User: The target is an HTH-like domain-containing protein from Alphaproteobacteria: MTTDQLAQILKGRYANAGRGLTVTSVHLFGIEFAEALKGHPLKEICAHANVPVSYHTEIHKGMKLSPFVTLKP

The starting nanobody, numbered sequentially along its chain, is: QVQLVESGGGLVQAGGSLRLSCAASGIEIFLYYLAWYRQDPGKQRALVARITLTGRTYYDDSVKGRFTISRDNAKNTVHLQMNSLKPEDTAVYYCNARLFGETDGYWGQGTQVTVSS

Predicted complex (target, then binder):
């Protein structure tokens, strides 16, 4: 997956997150796309997704959780 | 304006194969979870196969090992390869595209699959 595709996915999920779930949506993104995100610039993904750039740390937290969880379908 | 258009259905003898295709317009499918459902007369639509944005798949137990879902993000299409068809596979098949957290998403008009004994 390209950096731009990952940013577009994050953008849509962040913008459509329910109230109080915006950071949760970033964690879930990191969990689901942990493998695809390897080697990609997380700060750039946040910027292109119109997500606060500091939330790259929240993406990374989701990536760290990924080996320990499975997302519901 | 979003459209999902199914094709590839038809009449086939038991043991045969069909490949269903679903062409999407008005959306970019790489953002979507994609699925095939079937509907029998008088029944609710039932999940047949699902594929995630990363390519993970799920199959109903009745089709495991016979059906394969795939996505082609470059061509904006999703497919269902249907092998070893049985008369019980006869139904209308629908393509579905759904965003994360969305309950219903977009549906095609369906394509009839008929398997004769």
């Amino acid at each position: 997956m390209t950096t731009d595709q990952l940013a577009q996915i994050l953008k849509g999920r962040y913008a459509n997150a329910g109230r109080g779930l915006t950071v949760t949506s970033v964690h879930l993104f990191g969990i689901e796309f942990a493998e695809a995100l390897k080697g990609h610039p997380l700060k750039e993904i946040c910027a292109h997704a119109n997500v606060p750039v500091s939330y790259h740390t929240e993406i990374h937290k989701g990536m760290k959780l990924s080996p320990f969880v499975t997302l519901k379908p | 304006q979003v459209q999902l258009v199914e094709s590839g259905g038809g009449l086939v003898q038991a043991g045969g194969s069909l490949r269903l295709s679903c062409a999407a317009s008005g959306i970019e499918i790489f953002l979507y979870y994609l699925a095939w459902y079937r509907q029998d007369p008088g029944k609710q639509r039932a999940l047949v196969a699902r594929i995630t944005l990363t390519g993970r798949t799920y199959y109903d137990d009745s089709v495991k090992g016979r059906f394969t879902i795939s996505r082609d993000n470059a061509k904006n299409t999703v497919h269902l390869q249907m092998n070893s068809l049985k008369p019980e596979d006869t139904a209308v098949y629908y393509c579905n595209a759904r965003l994360f957290g969305e309950t219903d998403g977009y549906w095609g008009q369906g394509t009839q699959v008929t398997v004769s004994s």

Reply: All structures and outcomes here are computed predictions, and real binding may differ.

User: How does the first candidate, F30Y in CDR1, fare?

Reply: It ranks far worse, so the parent sequence stays. The binder's Phe30 rests against Gln5, Gln8 and Ile9 on a target helix, whereas the tyrosine version cannot be placed reliably. Tyrosine adds only a hydroxyl, which suggests little tolerance for extra length or polarity in this setting.

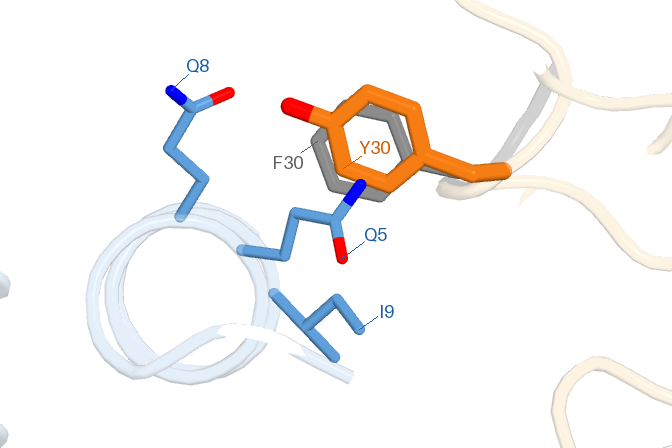
F30Y is overlaid on the earlier design's pose near target Gln5, Gln8 and Ile9, with the old side chain gray, the new one orange and target residues blue. In every panel, a dashed line is a polar contact in that particular model; the text follows the consensus of the predictions, so the two can differ.

User: What about R50L, T54V and Y58F together in CDR2?

Reply: This candidate ranks better and becomes the parent sequence. The binder's Leu50 lies against target Pro73, as arginine did, and Val54 keeps threonine's contact with target Phe33. Phe58 also reaches Pro73, where tyrosine had no stable contact, while the binder's Tyr33 loses its hydrogen bond to target Arg13. Each swap removes a polar group near a nonpolar ring, which plausibly helps, but none can be credited alone.

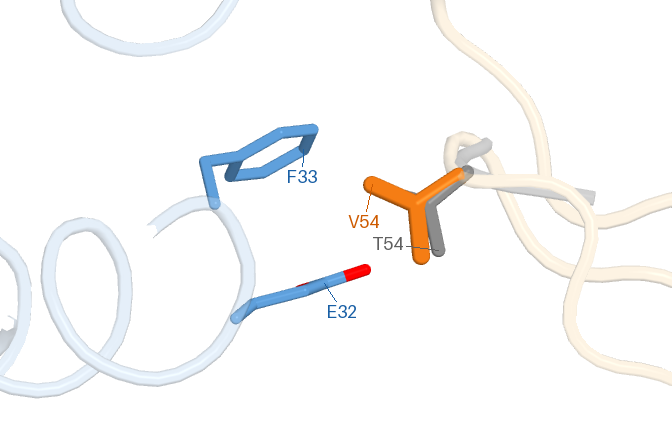
T54V is shown with target Glu32 and Phe33.

User: What does F30Y do on this parent sequence?

Reply: Again it ranks far worse and is dropped. Phenylalanine still meets target Gln5, Gln8 and Ile9, but tyrosine leaves the binder's placement uncertain. Those CDR2 swaps do not appear to make the hydroxyl acceptable.

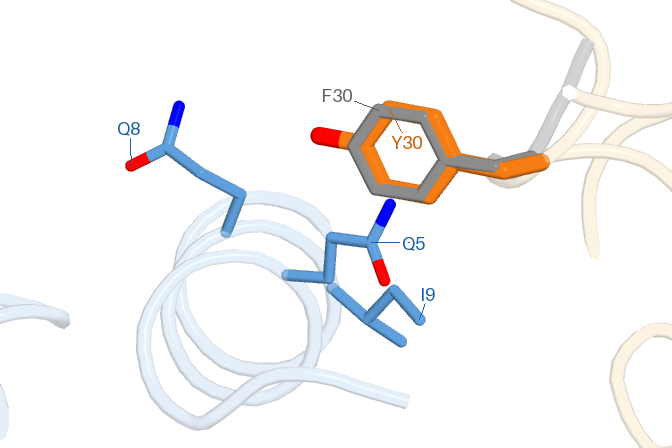
F30Y is shown with target Gln5, Gln8 and Ile9.

User: And L53P, in CDR2?

Reply: The candidate ranks better, and Pro53 joins the parent sequence. Leucine touched target Ile9 and Phe33, while proline keeps only Phe33, so added contact does not explain the gain. Proline restricts the backbone and sits well against aromatic rings, so it may hold the loop in a suitable shape.

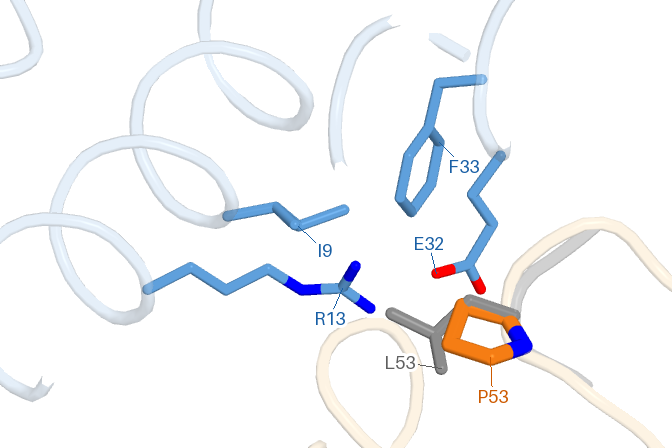
L53P is shown with target Ile9, Arg13, Glu32 and Phe33.

User: How does F30H compare?

Reply: It ranks far worse, and Phe30 is retained. Where phenylalanine covers target Gln5, Gln8 and Ile9, histidine yields no dependable arrangement of the complex. Its ring is smaller and more polar, so aromatic character alone seems insufficient.

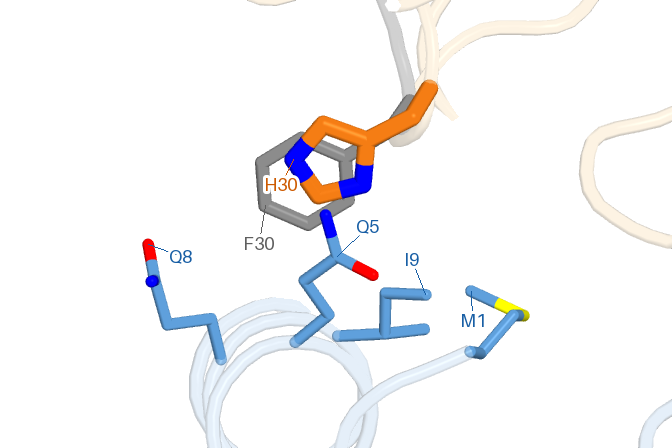
F30H is overlaid on the earlier design's pose near target Met1, Gln5, Gln8 and Ile9.

User: What happens with F30L?

Reply: Leucine also ranks far worse, leaving the parent sequence as it is. It preserves the contacts with target Gln5 and Ile9 but loses Gln8. A branched hydrophobic side chain probably cannot cover this stretch of helix as a broad, flat ring does.

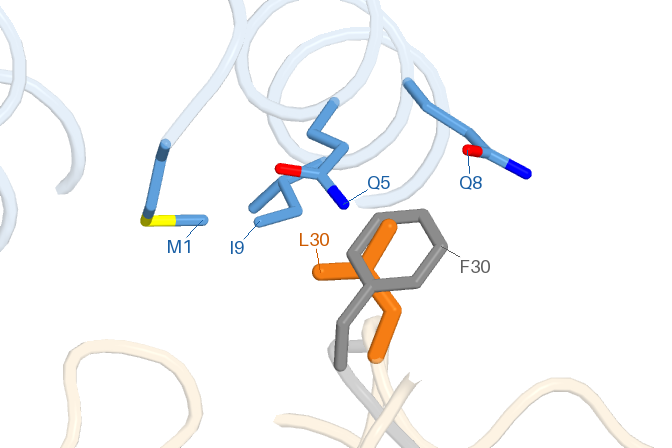
F30L is shown with target Met1, Gln5, Gln8 and Ile9.

User: What is the effect of R56K, in CDR2?

Reply: The ranking is about the same, and the swap is not adopted. The binder's Arg56 only grazes Thr70 and Leu71 in a target loop, and lysine grazes just Thr70. Both are long and positively charged, and with so little contact in this parent sequence, the exchange seems to matter little.

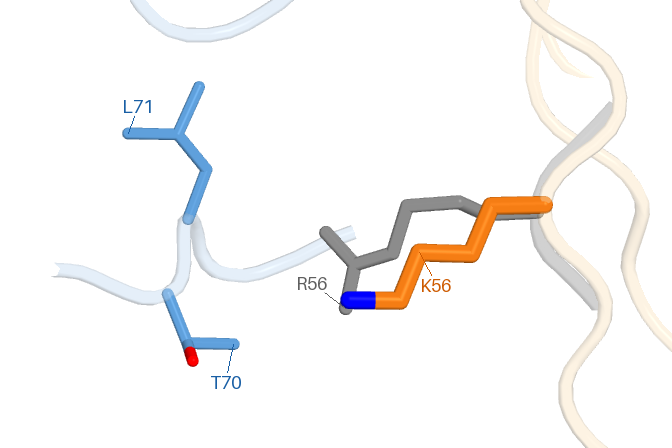
R56K is shown with target Thr70 and Leu71.

User: Suppose F30Q, R56L and the CDR3 swap F100Y come together?

Reply: That candidate ranks far worse, and none of its swaps is kept. In the parent sequence, Phe30 meets target Gln5, Gln8 and Ile9, Arg56 brushes target Thr70 and Leu71, and Phe100 leans on target Arg13 and Leu28. After the swaps, the binder has no trustworthy position. Losing the ring at position 30 is a plausible cause, but the effects cannot be separated.

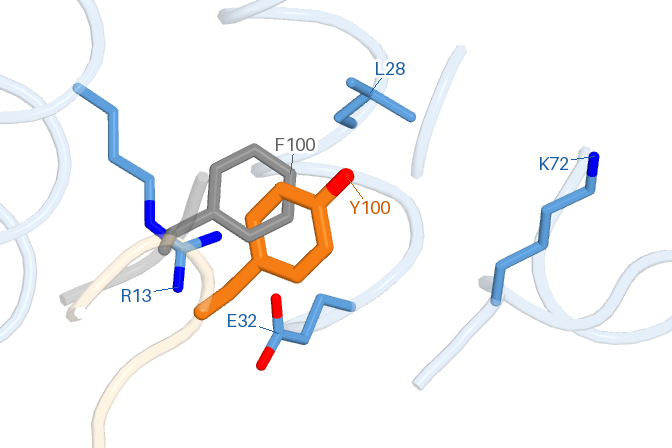
F100Y is shown with target Arg13, Leu28, Glu32 and Lys72.

User: How does F30Y fare with Pro53 in the binder?

Reply: This time it ranks about the same, so Phe30 stays. Tyrosine makes the same contacts as phenylalanine, with target Gln5, Gln8 and Ile9. Only L53P separates this candidate from the previous F30Y one, so tolerance for the hydroxyl appears to depend on the rest of the binder. Replacing Leu53, which also touched target Ile9, may leave more room, though the contacts do not establish that.

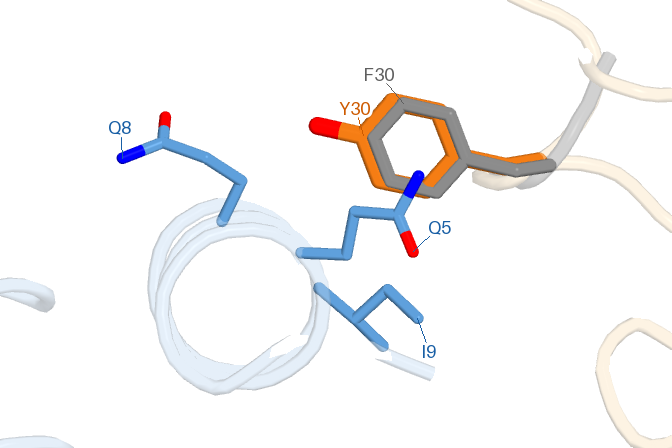
F30Y is shown with target Gln5, Gln8 and Ile9.

User: What about L31G in CDR1, with T52Y and V54N in CDR2?

Reply: Together they rank far worse and are discarded. Beforehand, the binder's Leu31 contacts target Gln8 and Ile9, Thr52 skims target Glu32, and Val54 sits against target Phe33. Afterward, the complex cannot be modelled with confidence. Glycine may loosen CDR1, tyrosine may crowd the interface, and asparagine may suit a nonpolar ring poorly, but any of these could be responsible.

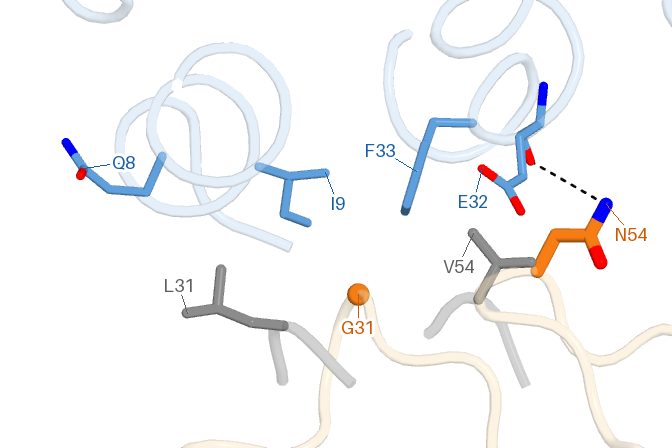
L31G and V54N are shown with target Gln8, Ile9, Glu32 and Phe33.

User: How does R98Q, in CDR3, rank?

Reply: Far worse, so the parent sequence keeps Arg98. That arginine forms a hydrogen bond to the backbone of target Pro73, while glutamine makes no lasting contact with the target. Glutamine can donate hydrogen bonds too, but it is shorter and uncharged, so reach or charge probably matters.

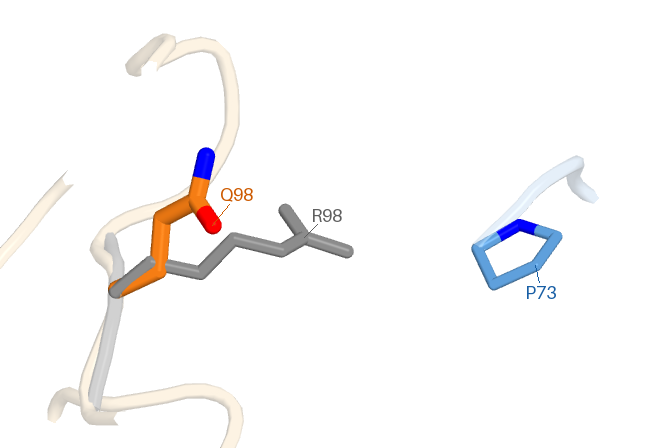
R98Q is shown with target Pro73.

User: And R98W at the same position?

Reply: This swap likewise ranks far worse and is left out. Arginine's hydrogen bond to the backbone of target Pro73 gives way to an uncertain placement of the whole binder. Tryptophan is large but rigid and neutral, which supports the idea that the site favors a long, flexible, charged donor.

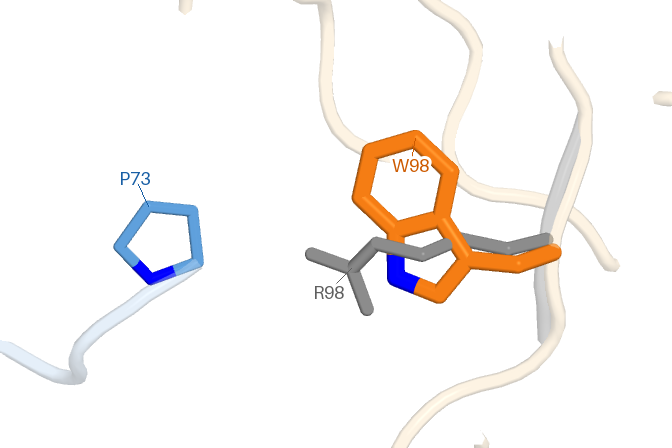
R98W is shown with target Pro73.

User: What does L31A do?

Reply: It ranks better, and Ala31 enters the parent sequence. Leucine lay against target Gln8 and Ile9, whereas alanine makes only faint contact with Ile9. The contacts do not account for the improvement, though a smaller side chain might let neighboring binder residues settle more comfortably. The earlier glycine came with other swaps, so it cannot show whether smaller still would help.

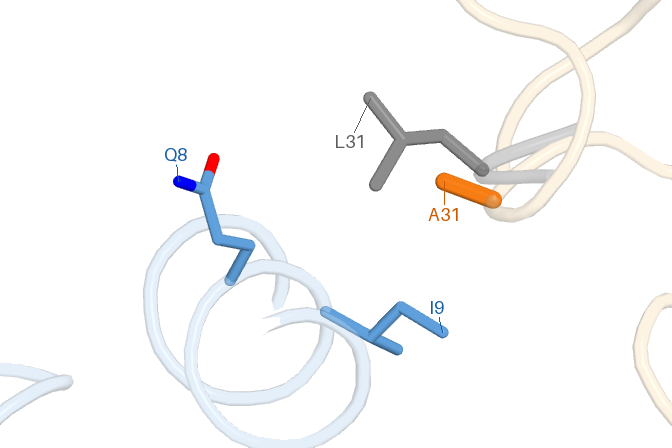
L31A is shown with target Gln8 and Ile9.

User: How about R56Y?

Reply: The candidate ranks far worse, and Arg56 remains. In the current parent sequence, that arginine hydrogen-bonds to the backbone of target Leu71. Tyrosine has no consistent target contact, and the binder's Tyr33 also loses its contact with target Pro73. Since lysine was tolerated earlier, before this bond appeared, a flexible, positive side chain may suit the spot better than a rigid ring.

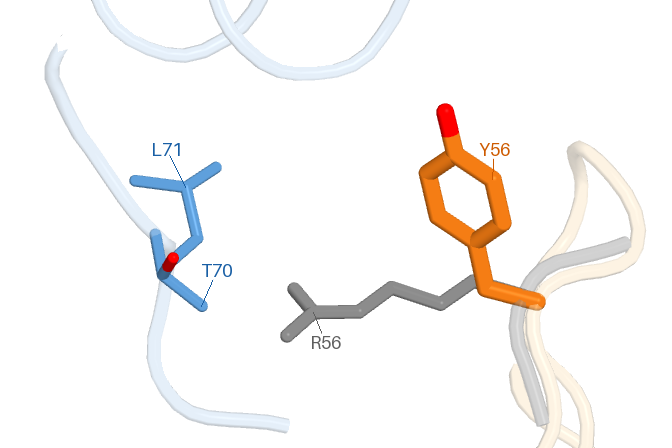
R56Y is shown with target Thr70 and Leu71.

User: Where does F30V land?

Reply: It ranks far worse than the parent sequence and is not carried forward. Of phenylalanine's partners on the target, Gln5, Gln8 and Ile9, valine retains only Gln5. As with leucine, being hydrophobic seems insufficient without the size and shape to span this helix surface.

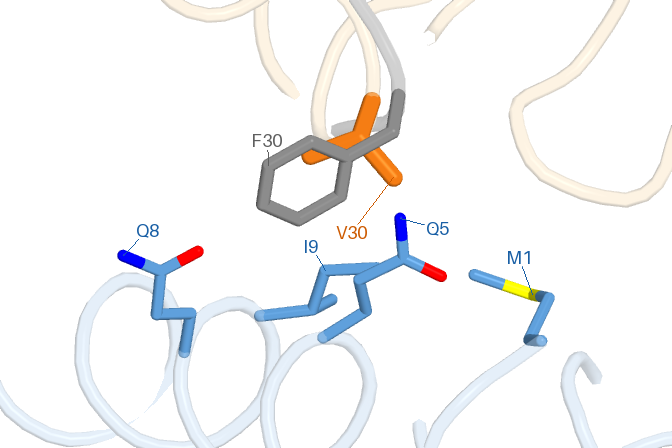
F30V is shown with target Met1, Gln5, Gln8 and Ile9.

User: What comes of Y33H, in CDR1?

Reply: Histidine ranks far worse, so the binder keeps Tyr33. Tyrosine hydrogen-bonds to target Glu32 and rests against target Pro73, while histidine only brushes target Arg13 and Glu32. The binder's Arg98 also loses its bond to the Pro73 backbone. Tyrosine's longer reach may be what links these parts of the target and supports the neighboring interaction.

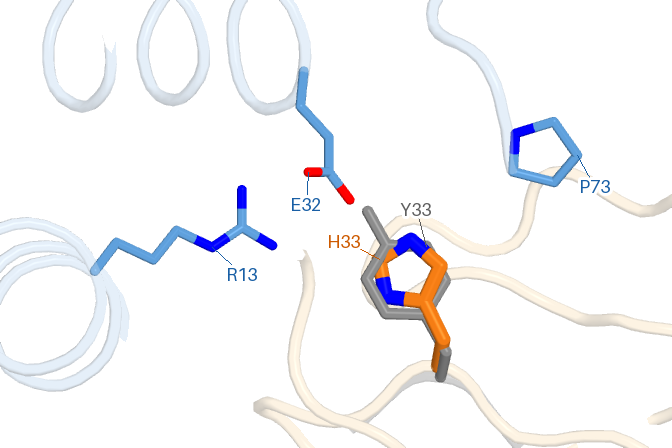
Y33H is shown with target Arg13, Glu32 and Pro73.

User: Which design is best overall?

Reply: It is the parent sequence carrying L31A, R50L, L53P, T54V and Y58F, which ranks far better than the start and has a confidently predicted interface.

Its sequence is: QVQLVESGGGLVQAGGSLRLSCAASGIEIFAYYLAWYRQDPGKQRALVALITPVGRTFYDDSVKGRFTISRDNAKNTVHLQMNSLKPEDTAVYYCNARLFGETDGYWGQGTQVTVSS

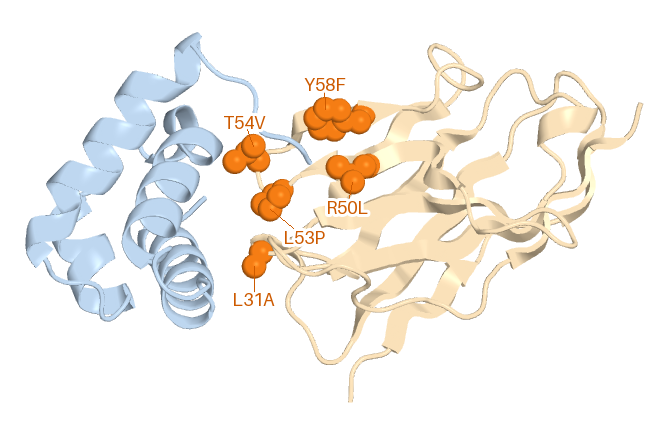
The whole final complex is shown with the target pale blue, the binder pale orange and the side chains that differ from the start as orange spheres.

User: What does this target want from a binder?

Reply: The predictions favor a large, mostly nonpolar ring at binder position 30, against target Gln5, Gln8 and Ile9. Phenylalanine is the dependable choice, with tyrosine tolerated only once Pro53 is present. Next door, at position 31, alanine is preferred to leucine.

They also favor nonpolar CDR2 side chains, with Pro53 and Val54 against target Phe33, and Leu50 and Phe58 against target Pro73. Of these, only Pro53 is tested alone. The binder's Phe100 covers target Arg13 and Leu28, though no single swap probes its importance.

The modelled hydrogen bonds call for side chains with reach: the binder's Tyr33 to target Glu32, Arg98 to the backbone of target Pro73, and Arg56 to the backbone of target Leu71. Lysine is tolerated at position 56 in an earlier parent sequence.

On these predictions, the binder should avoid histidine, leucine or valine at position 30, histidine at 33, tyrosine at 56, and glutamine or tryptophan at 98.